Side-chain swaps in a minibinder against a DUF7793 protein

The target is a DUF7793 domain-containing protein from Cryomorphaceae.

Target sequence: MTEKKLDLGNCTLEALEWDVVELHINPEQILQPDDVRKIFDEIHKKFPKGKTLMVTAGDKATLSPEARELASSEDITHQILADAIVTEHYSHQMSSNFFVRYNQPYRPTKLFKTIEEAKDWLKSYAAE

Starting binder: GLSPAQRRRLARIIELLRAYMENGEPNEEFIEELDAAMEELPDDKVKEFIAEMAEGLGISEKELRKQIFKAFKDYYDN

Modelled complex:
Amino acid sequence: MTEKKLDLGNCTLEALEWDVVELHINPEQILQPDDVRKIFDEIHKKFPKGKTLMVTAGDKATLSPEARELASSEDITHQILADAIVTEHYSHQMSSNFFVRYNQPYRPTKLFKTIEEAKDWLKSYAAE
Amino acid sequence: GLSPAQRRRLARIIELLRAYMENGEPNEEFIEELDAAMEELPDDKVKEFIAEMAEGLGISEKELRKQIFKAFKDYYDN
């Protein structure tokens, strides 16, 4: 019975409170489009109550430009309503800002410096 | 169209990215100028700004994204 956490090798998925799913990208990983497809497929299959995604990353972890574009697209999910990206490093914040503005994500997408701020924002998407 | 101030910033960003593409040296001014543009531009101007940047550099938008990604990663990793 896989209840709350799934390890995909290069990243993990974890069910949190308020129907949030956390994607944590392991240190030094660069996720590619096929990784993004697998992630959303697993969210659909194993986390069907998840409504929002919170993305955190280990040191030097990132997504390729093509993976970021795919993750922003309408087609990748019909389940996830909003994305919160937690950026702890100044250059990660600036890089994420560029790609969010360039890709113009289909879903509401915001950057946060802390997990707590991200969770607070995502909480508004939880069902009553 | 882009405003005169936006065009001046675009010209500077092109100059800085061209230099990065030629010498491979990360540059904090490029990072800061691009971020400032992304913070200030309205959504409907972002596409025009990026398209003109690619045209000014003589590369595709796909290649531009690749170069911007590399510039950020090189800067962050150093």
């Amino acid at each position: 019975m896989t209840e709350k956490k799934l390890d995909l090798g290069n990243c993990t998925l974890e069910a949190l409170e308020w129907d949030v799913v956390e994607l944590h990208i392991n240190p030094e990983q660069i996720l590619q489009p096929d990784d993004v497809r697998k992630i959303f497929d697993e969210i659909h299959k194993k986390f069907p109550k998840g409504k929002t995604l919170m993305v955190t990353a280990g040191d030097k972890a990132t997504l390729s430009p093509e993976a970021r574009e795919l993750a922003s697209s309408e087609d990748i999910t019909h389940q996830i309503l909003a994305d919160a990206i937690v950026t702890e490093h100044y250059s990660h914040q600036m890089s994420s800002n560029f790609f969010v503005r360039y890709n113009q994500p289909y879903r509401p997408t915001k950057l946060f410096k802390t997990i707590e701020e991200a969770k607070d924002w995502l909480k508004s998407y939880a069902a009553e | 169209g882009l405003s005169p101030a936006q065009r001046r910033r675009l010209a500077r960003i092109i100059e800085l990215l061209r230099a990065y593409m030629e010498n491979g040296e990360p540059n904090e001014e490029f990072i800061e100028e691009l971020d400032a543009a992304m913070e200030e531009l309205p959504d409907d101007k972002v596409k025009e700004f990026i398209a003109e940047m690619a045209e000014g550099l003589g590369i595709s938008e796909k290649e531009l994204r690749k170069q911007i990604f590399k510039a950020f990663k090189d800067y962050y990793d150093n």

Every structure and binding outcome here comes from prediction, and none from measurement.

1. Q: What happens when the binder takes two swaps, isoleucine 50 to valine and arginine 65 to valine?

A: The variant is predicted to bind better and becomes the incumbent. Val50, in helix 3, keeps isoleucine's contacts with target Phe98 and Tyr102. In helix 4, Val65 gives up a salt bridge to target Glu69, stays against Tyr102 and adds Phe99. A compact hydrocarbon may suit this aromatic patch, though either swap could be responsible.

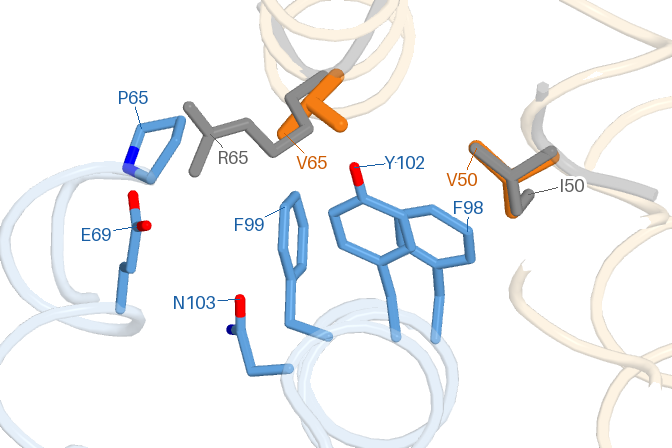
Binder Val50 and Val65 near target Phe98, Phe99 and Tyr102, with old side chains gray, new ones orange and target residues blue. Each close-up shows one of several predicted models, with close polar atoms joined by dashes; the text counts only contacts that most of the models share.

2. Q: How about methionine 38 to glutamate with tyrosine 76 to leucine?

A: The modelled interface deteriorates sharply, and the binder cannot be placed reliably. In the incumbent, Tyr76 lacks a steady contact, whereas Met38 in helix 2 lies against target Asn97, Phe98 and Arg101. Putting a charge beside that phenylalanine is the likelier problem.

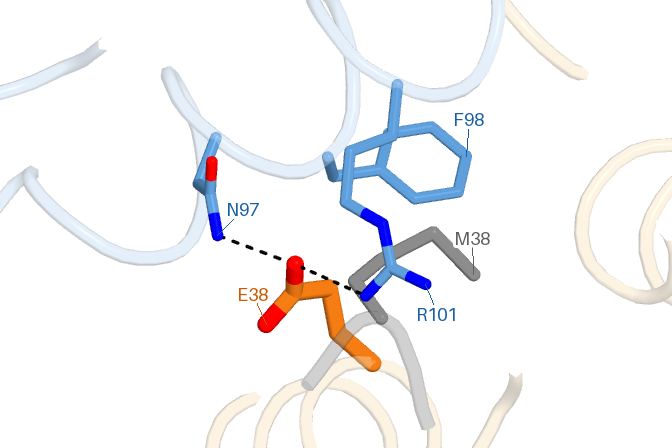
Methionine 38 to glutamate, with target Asn97, Phe98 and Arg101.

3. Q: What comes of leucine 41 to glutamine and valine 50 to tyrosine?

A: Predicted binding is much worse. Loop residue 41 retains its backbone hydrogen bond to target Arg101. Tyr50 still meets target Phe98 and Tyr102, and even adds a hydrogen bond to the Phe98 backbone, so the contacts leave the decline unexplained.

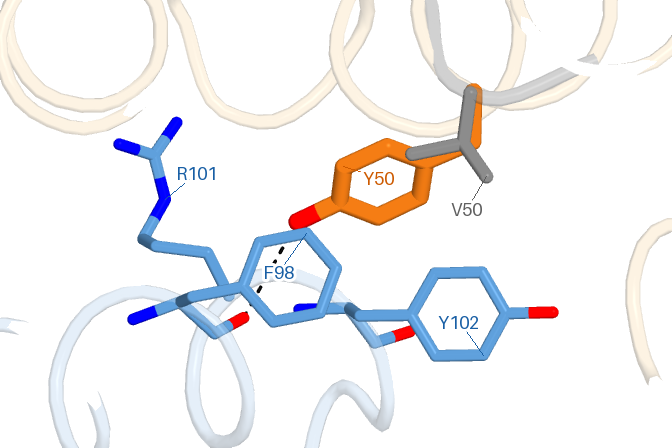
Valine 50 to tyrosine, with target Phe98, Arg101 and Tyr102.

4. Q: Suppose we try isoleucine 31 to valine and phenylalanine 69 to arginine?

A: This variant underperforms badly in silico, with no dependable binding geometry. Ile31 has no consistent contact in the incumbent, but Phe69 in helix 4 nestles among target Thr62, Ser64, Pro65 and Phe99. A flexible, charged chain probably substitutes poorly for that ring.

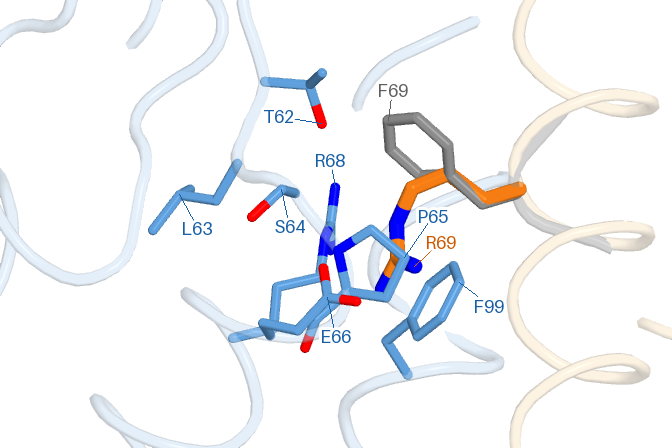
Phenylalanine 69 to arginine, overlaid on the incumbent's pose near target Thr62, Pro65 and Phe99.

5. Q: And glycine 1 to serine with tyrosine 76 to histidine?

A: The pair is predicted to be beneficial, giving a new incumbent. Residue 1 makes no lasting contact either way. Unlike the tyrosine, His76 near the end of helix 4 hydrogen-bonds to target Ser91 and His92 and rests against the latter. Binder Phe72 also gains target Phe98, and binder Tyr75 gains Ser91. Histidine's polar ring plausibly suits these partners, but its effect is not isolated.

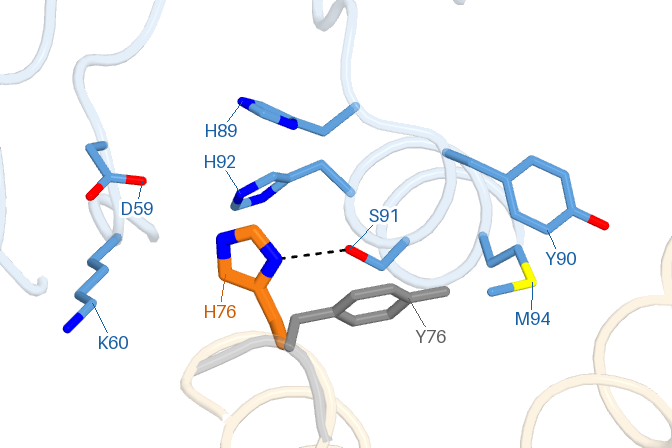
Tyrosine 76 to histidine, with target His89, Ser91 and His92.

6. Q: What do leucine 64 to alanine and histidine 76 to tyrosine do?

A: Together they are predicted to be neutral, so the incumbent stays. Neither residue at 64 engages the target steadily. Tyr76 touches target Ser91 but loses both hydrogen bonds, which cautions against giving those bonds much credit.

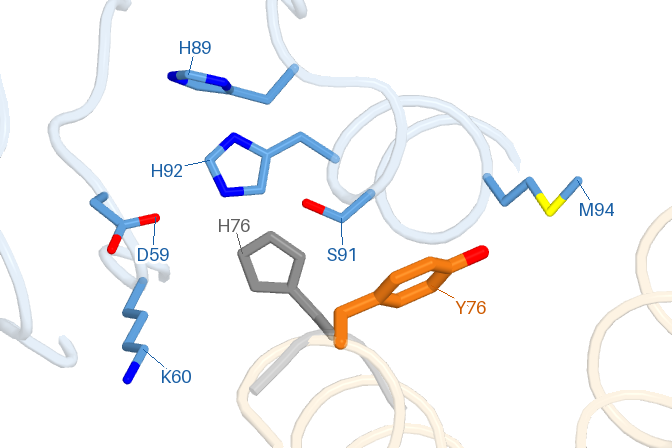
Histidine 76 to tyrosine, with target Ser91 and His92.

7. Q: Where do aspartate 35 to alanine and phenylalanine 72 to tryptophan lead?

A: They are predicted to diminish binding greatly. Ala35 in helix 2 still touches target Met94. In helix 4, Phe72 sits against target Met94, Ser95 and Phe98; Trp72 keeps only Ser95 and turns to Thr62 and Phe99. Binder Glu39 and Asp43 lose hydrogen bonds to target Asn97 and Gln104, suggesting that the larger ring may shift the fit.

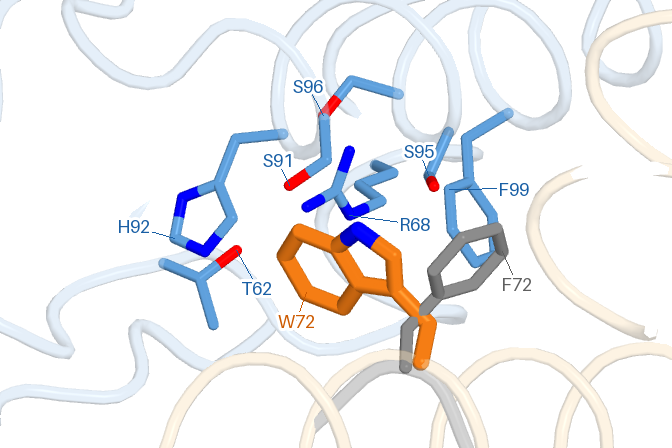
Phenylalanine 72 to tryptophan, with target Thr62, Ser95 and Phe99.

8. Q: What about phenylalanine 69 to histidine with phenylalanine 72 to valine?

A: The variant is predicted to bind worse. His69 keeps target Pro65 and Phe99 and trades Thr62 and Ser64 for a hydrogen bond to the Leu63 backbone. Val72 loses its three partners and only grazes target Gln93. The new bond apparently cannot repay the lost hydrophobic packing.

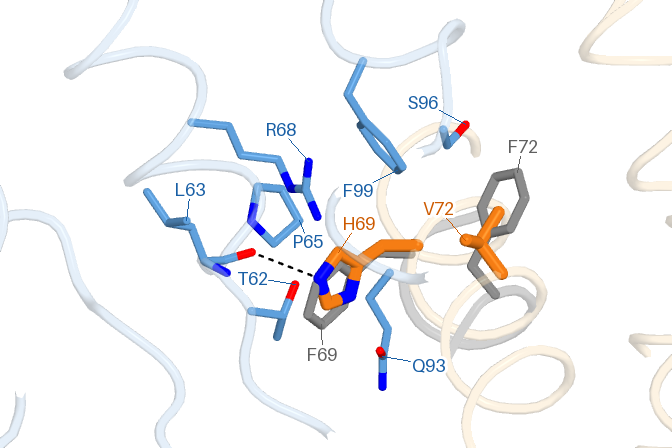
Binder His69 and Val72, with target Leu63, Pro65, Gln93 and Phe99.

9. Q: How does helix 3 respond to valine 46 to phenylalanine and lysine 47 to arginine?

A: The modelled interface deteriorates markedly. Phe46 adds target Phe98 and Tyr102 to valine's contact with Arg101. Arg47 preserves lysine's hydrogen bond to the target Tyr102 backbone but leans on Gln104 instead of Tyr102. Binder Met38 stops packing against Arg101, and the Glu39 and Asp43 hydrogen bonds vanish, so the added bulk may displace neighbors.

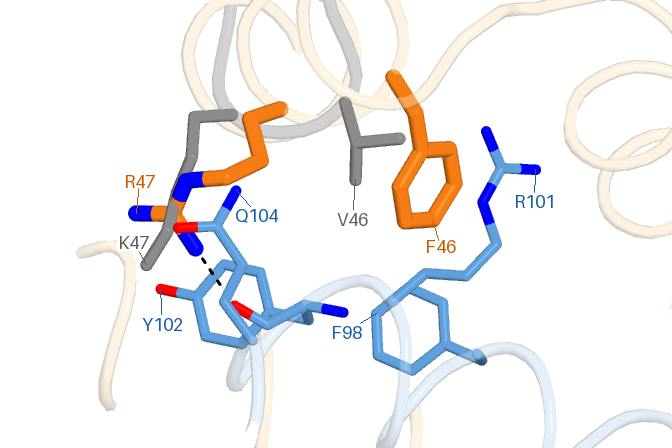
Binder Phe46 and Arg47, with target Phe98, Arg101, Tyr102 and Gln104.

10. Q: What follows from phenylalanine 69 to lysine and histidine 76 to tyrosine?

A: Predicted binding falls steeply, leaving the binder's position uncertain. Since Tyr76 is tolerated in variant 6, suspicion falls on Lys69, which, like arginine, brings charge to a site bordered by target Pro65 and Phe99.

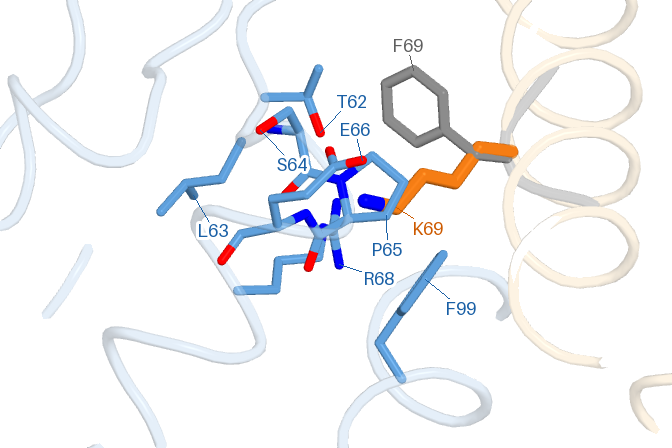
Phenylalanine 69 to lysine, overlaid on the incumbent's pose near target Pro65 and Phe99.

11. Q: Next, what of valine 46 to threonine and glutamate 61 to aspartate?

A: The pair is predicted to be strongly deleterious, and no trustworthy complex emerges. Threonine adds a hydroxyl where valine meets target Arg101. Aspartate may be too short for the hydrogen bond that Glu61, in helix 4, makes to target Tyr102. Either could matter.

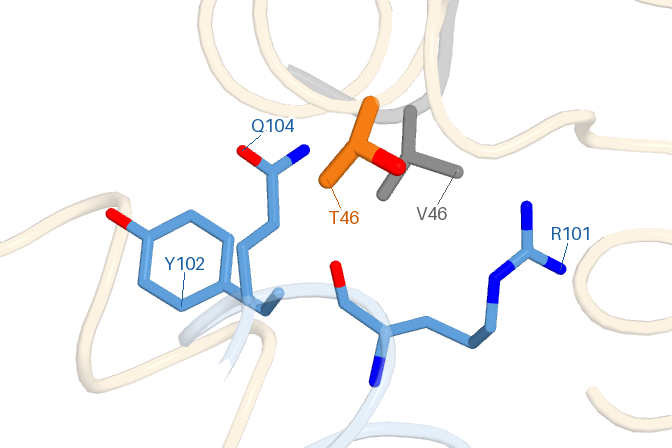
Valine 46 to threonine, overlaid on the incumbent's pose near target Arg101, Tyr102 and Gln104.

12. Q: How do valine 46 to leucine and phenylalanine 69 to tyrosine fare?

A: They underperform heavily in silico. Both residues keep their target partners, so their own contacts offer no explanation. Elsewhere, binder Asp43 loses its hydrogen bond to target Gln104, while binder Lys47 and Val65 stop packing against target Tyr102 and Pro65, respectively. Perhaps even modest enlargement disturbs the fit.

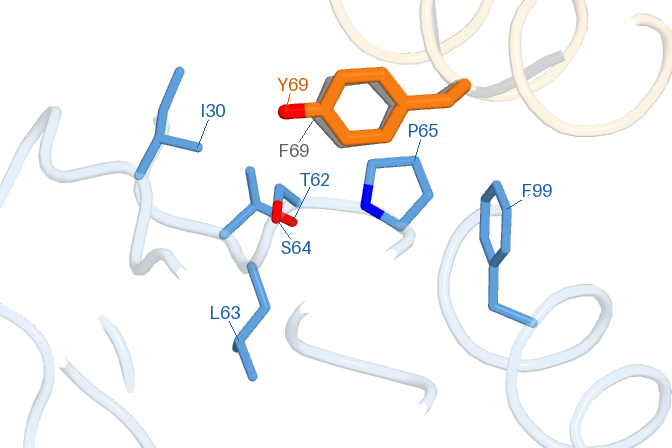
Phenylalanine 69 to tyrosine, with target Thr62, Ser64, Pro65 and Phe99.

13. Q: What if we make leucine 41 to alanine and lysine 47 to threonine?

A: The variant is predicted to bind far worse. Ala41 maintains the backbone bond to target Arg101, but Thr47 loses target Tyr102 and merely brushes Gln104. Binder Glu61 also loses its bond to Tyr102. Lysine's reach may matter, as may leucine's support of the loop.

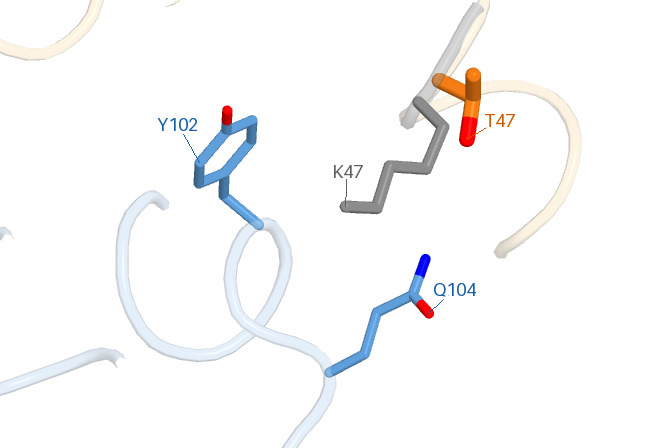
Lysine 47 to threonine, with target Tyr102 and Gln104.

14. Q: What results from tyrosine 75 to tryptophan and histidine 76 to alanine?

A: Predicted binding is about unchanged, and the incumbent remains. Trp75 extends tyrosine's contact with target Ser91 to Tyr90 and Met94, while Ala76 scarcely reaches target Ser91 and His92. Gain and loss may cancel, or this end of helix 4 may simply be tolerant.

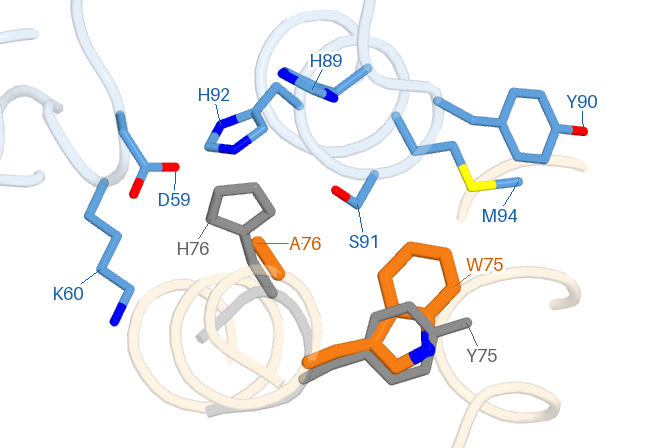
Binder Trp75 and Ala76, with target Tyr90, Ser91, His92 and Met94.

15. Q: And methionine 38 to tyrosine with phenylalanine 72 to tryptophan?

A: The modelled interface deteriorates severely, with no credible placement of the binder. Both original residues press against target Phe98, and larger, more polar replacements may not fit around it.

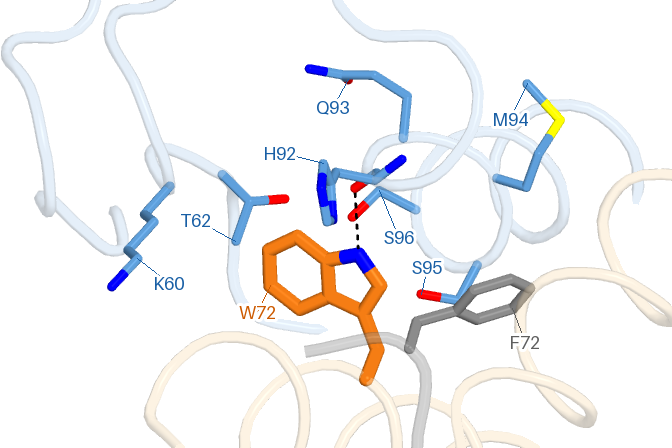
Phenylalanine 72 to tryptophan, with target His92, Met94 and Ser95.

16. Q: What is the effect of phenylalanine 69 to asparagine and phenylalanine 72 to leucine?

A: They are predicted to diminish binding substantially. Asn69 holds only target Pro65 and Phe99, Leu72 finds no stable partner, and binder His76 loses its bond to target Ser91. Smaller side chains seem unable to cover the same surface.

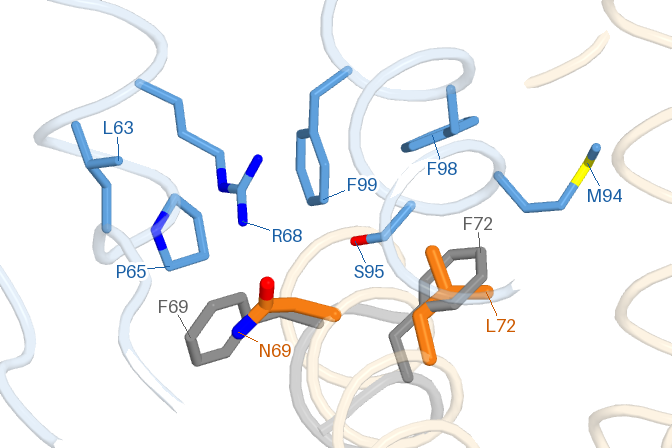
Binder Asn69 and Leu72, with target Pro65, Met94, Phe98 and Phe99.

17. Q: How does the binder take methionine 38 to tryptophan and lysine 47 to aspartate?

A: It is predicted to bind much worse, and its pose is unresolved. Tryptophan lacks methionine's pliability beside target Phe98 and Arg101, while short, acidic aspartate is unlikely to reproduce lysine's bond to the target Tyr102 backbone. Their contributions cannot be separated.

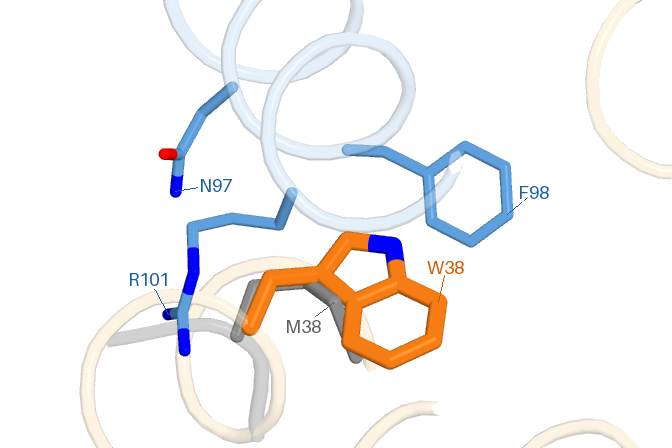
Methionine 38 to tryptophan, overlaid on the incumbent's pose near target Asn97, Phe98 and Arg101.

The best design overall is variant 5, carrying Ser1, Val50, Val65 and His76. Its interface is modelled with confidence, and it is predicted to bind far better than the starting binder.

Its sequence: SLSPAQRRRLARIIELLRAYMENGEPNEEFIEELDAAMEELPDDKVKEFVAEMAEGLGISEKELVKQIFKAFKDYHDN

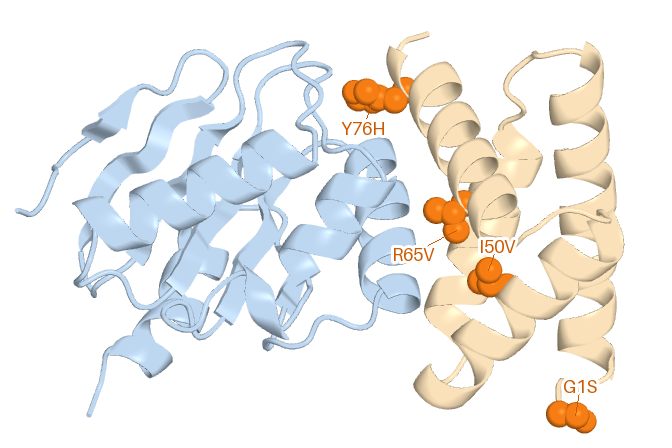
The whole final complex, with the target pale blue, the binder pale orange and side chains that differ from the start as orange spheres.

What does this target want? The predictions favor a close hydrophobic fit around target Met94, Phe98, Phe99 and Tyr102. On the binder, that means phenylalanine at 69 and 72, flexible methionine at 38 and compact valines at 46, 50 and 65, supported by Leu34 and Ile68. Around this core, they favor keeping binder Asp43's salt bridge to target Arg101, the loop's Leu41, and the hydrogen bonds from binder Lys47 and Glu61 to target Tyr102. Binder positions 75 and 76 appear more forgiving.

The predictions disfavor charge at binder positions 38 and 69, extra bulk at 38, 46, 50 and 72, and shrinking either phenylalanine. Because every swap comes paired, these preferences are inferences, but added contacts alone clearly do not guarantee better predicted binding.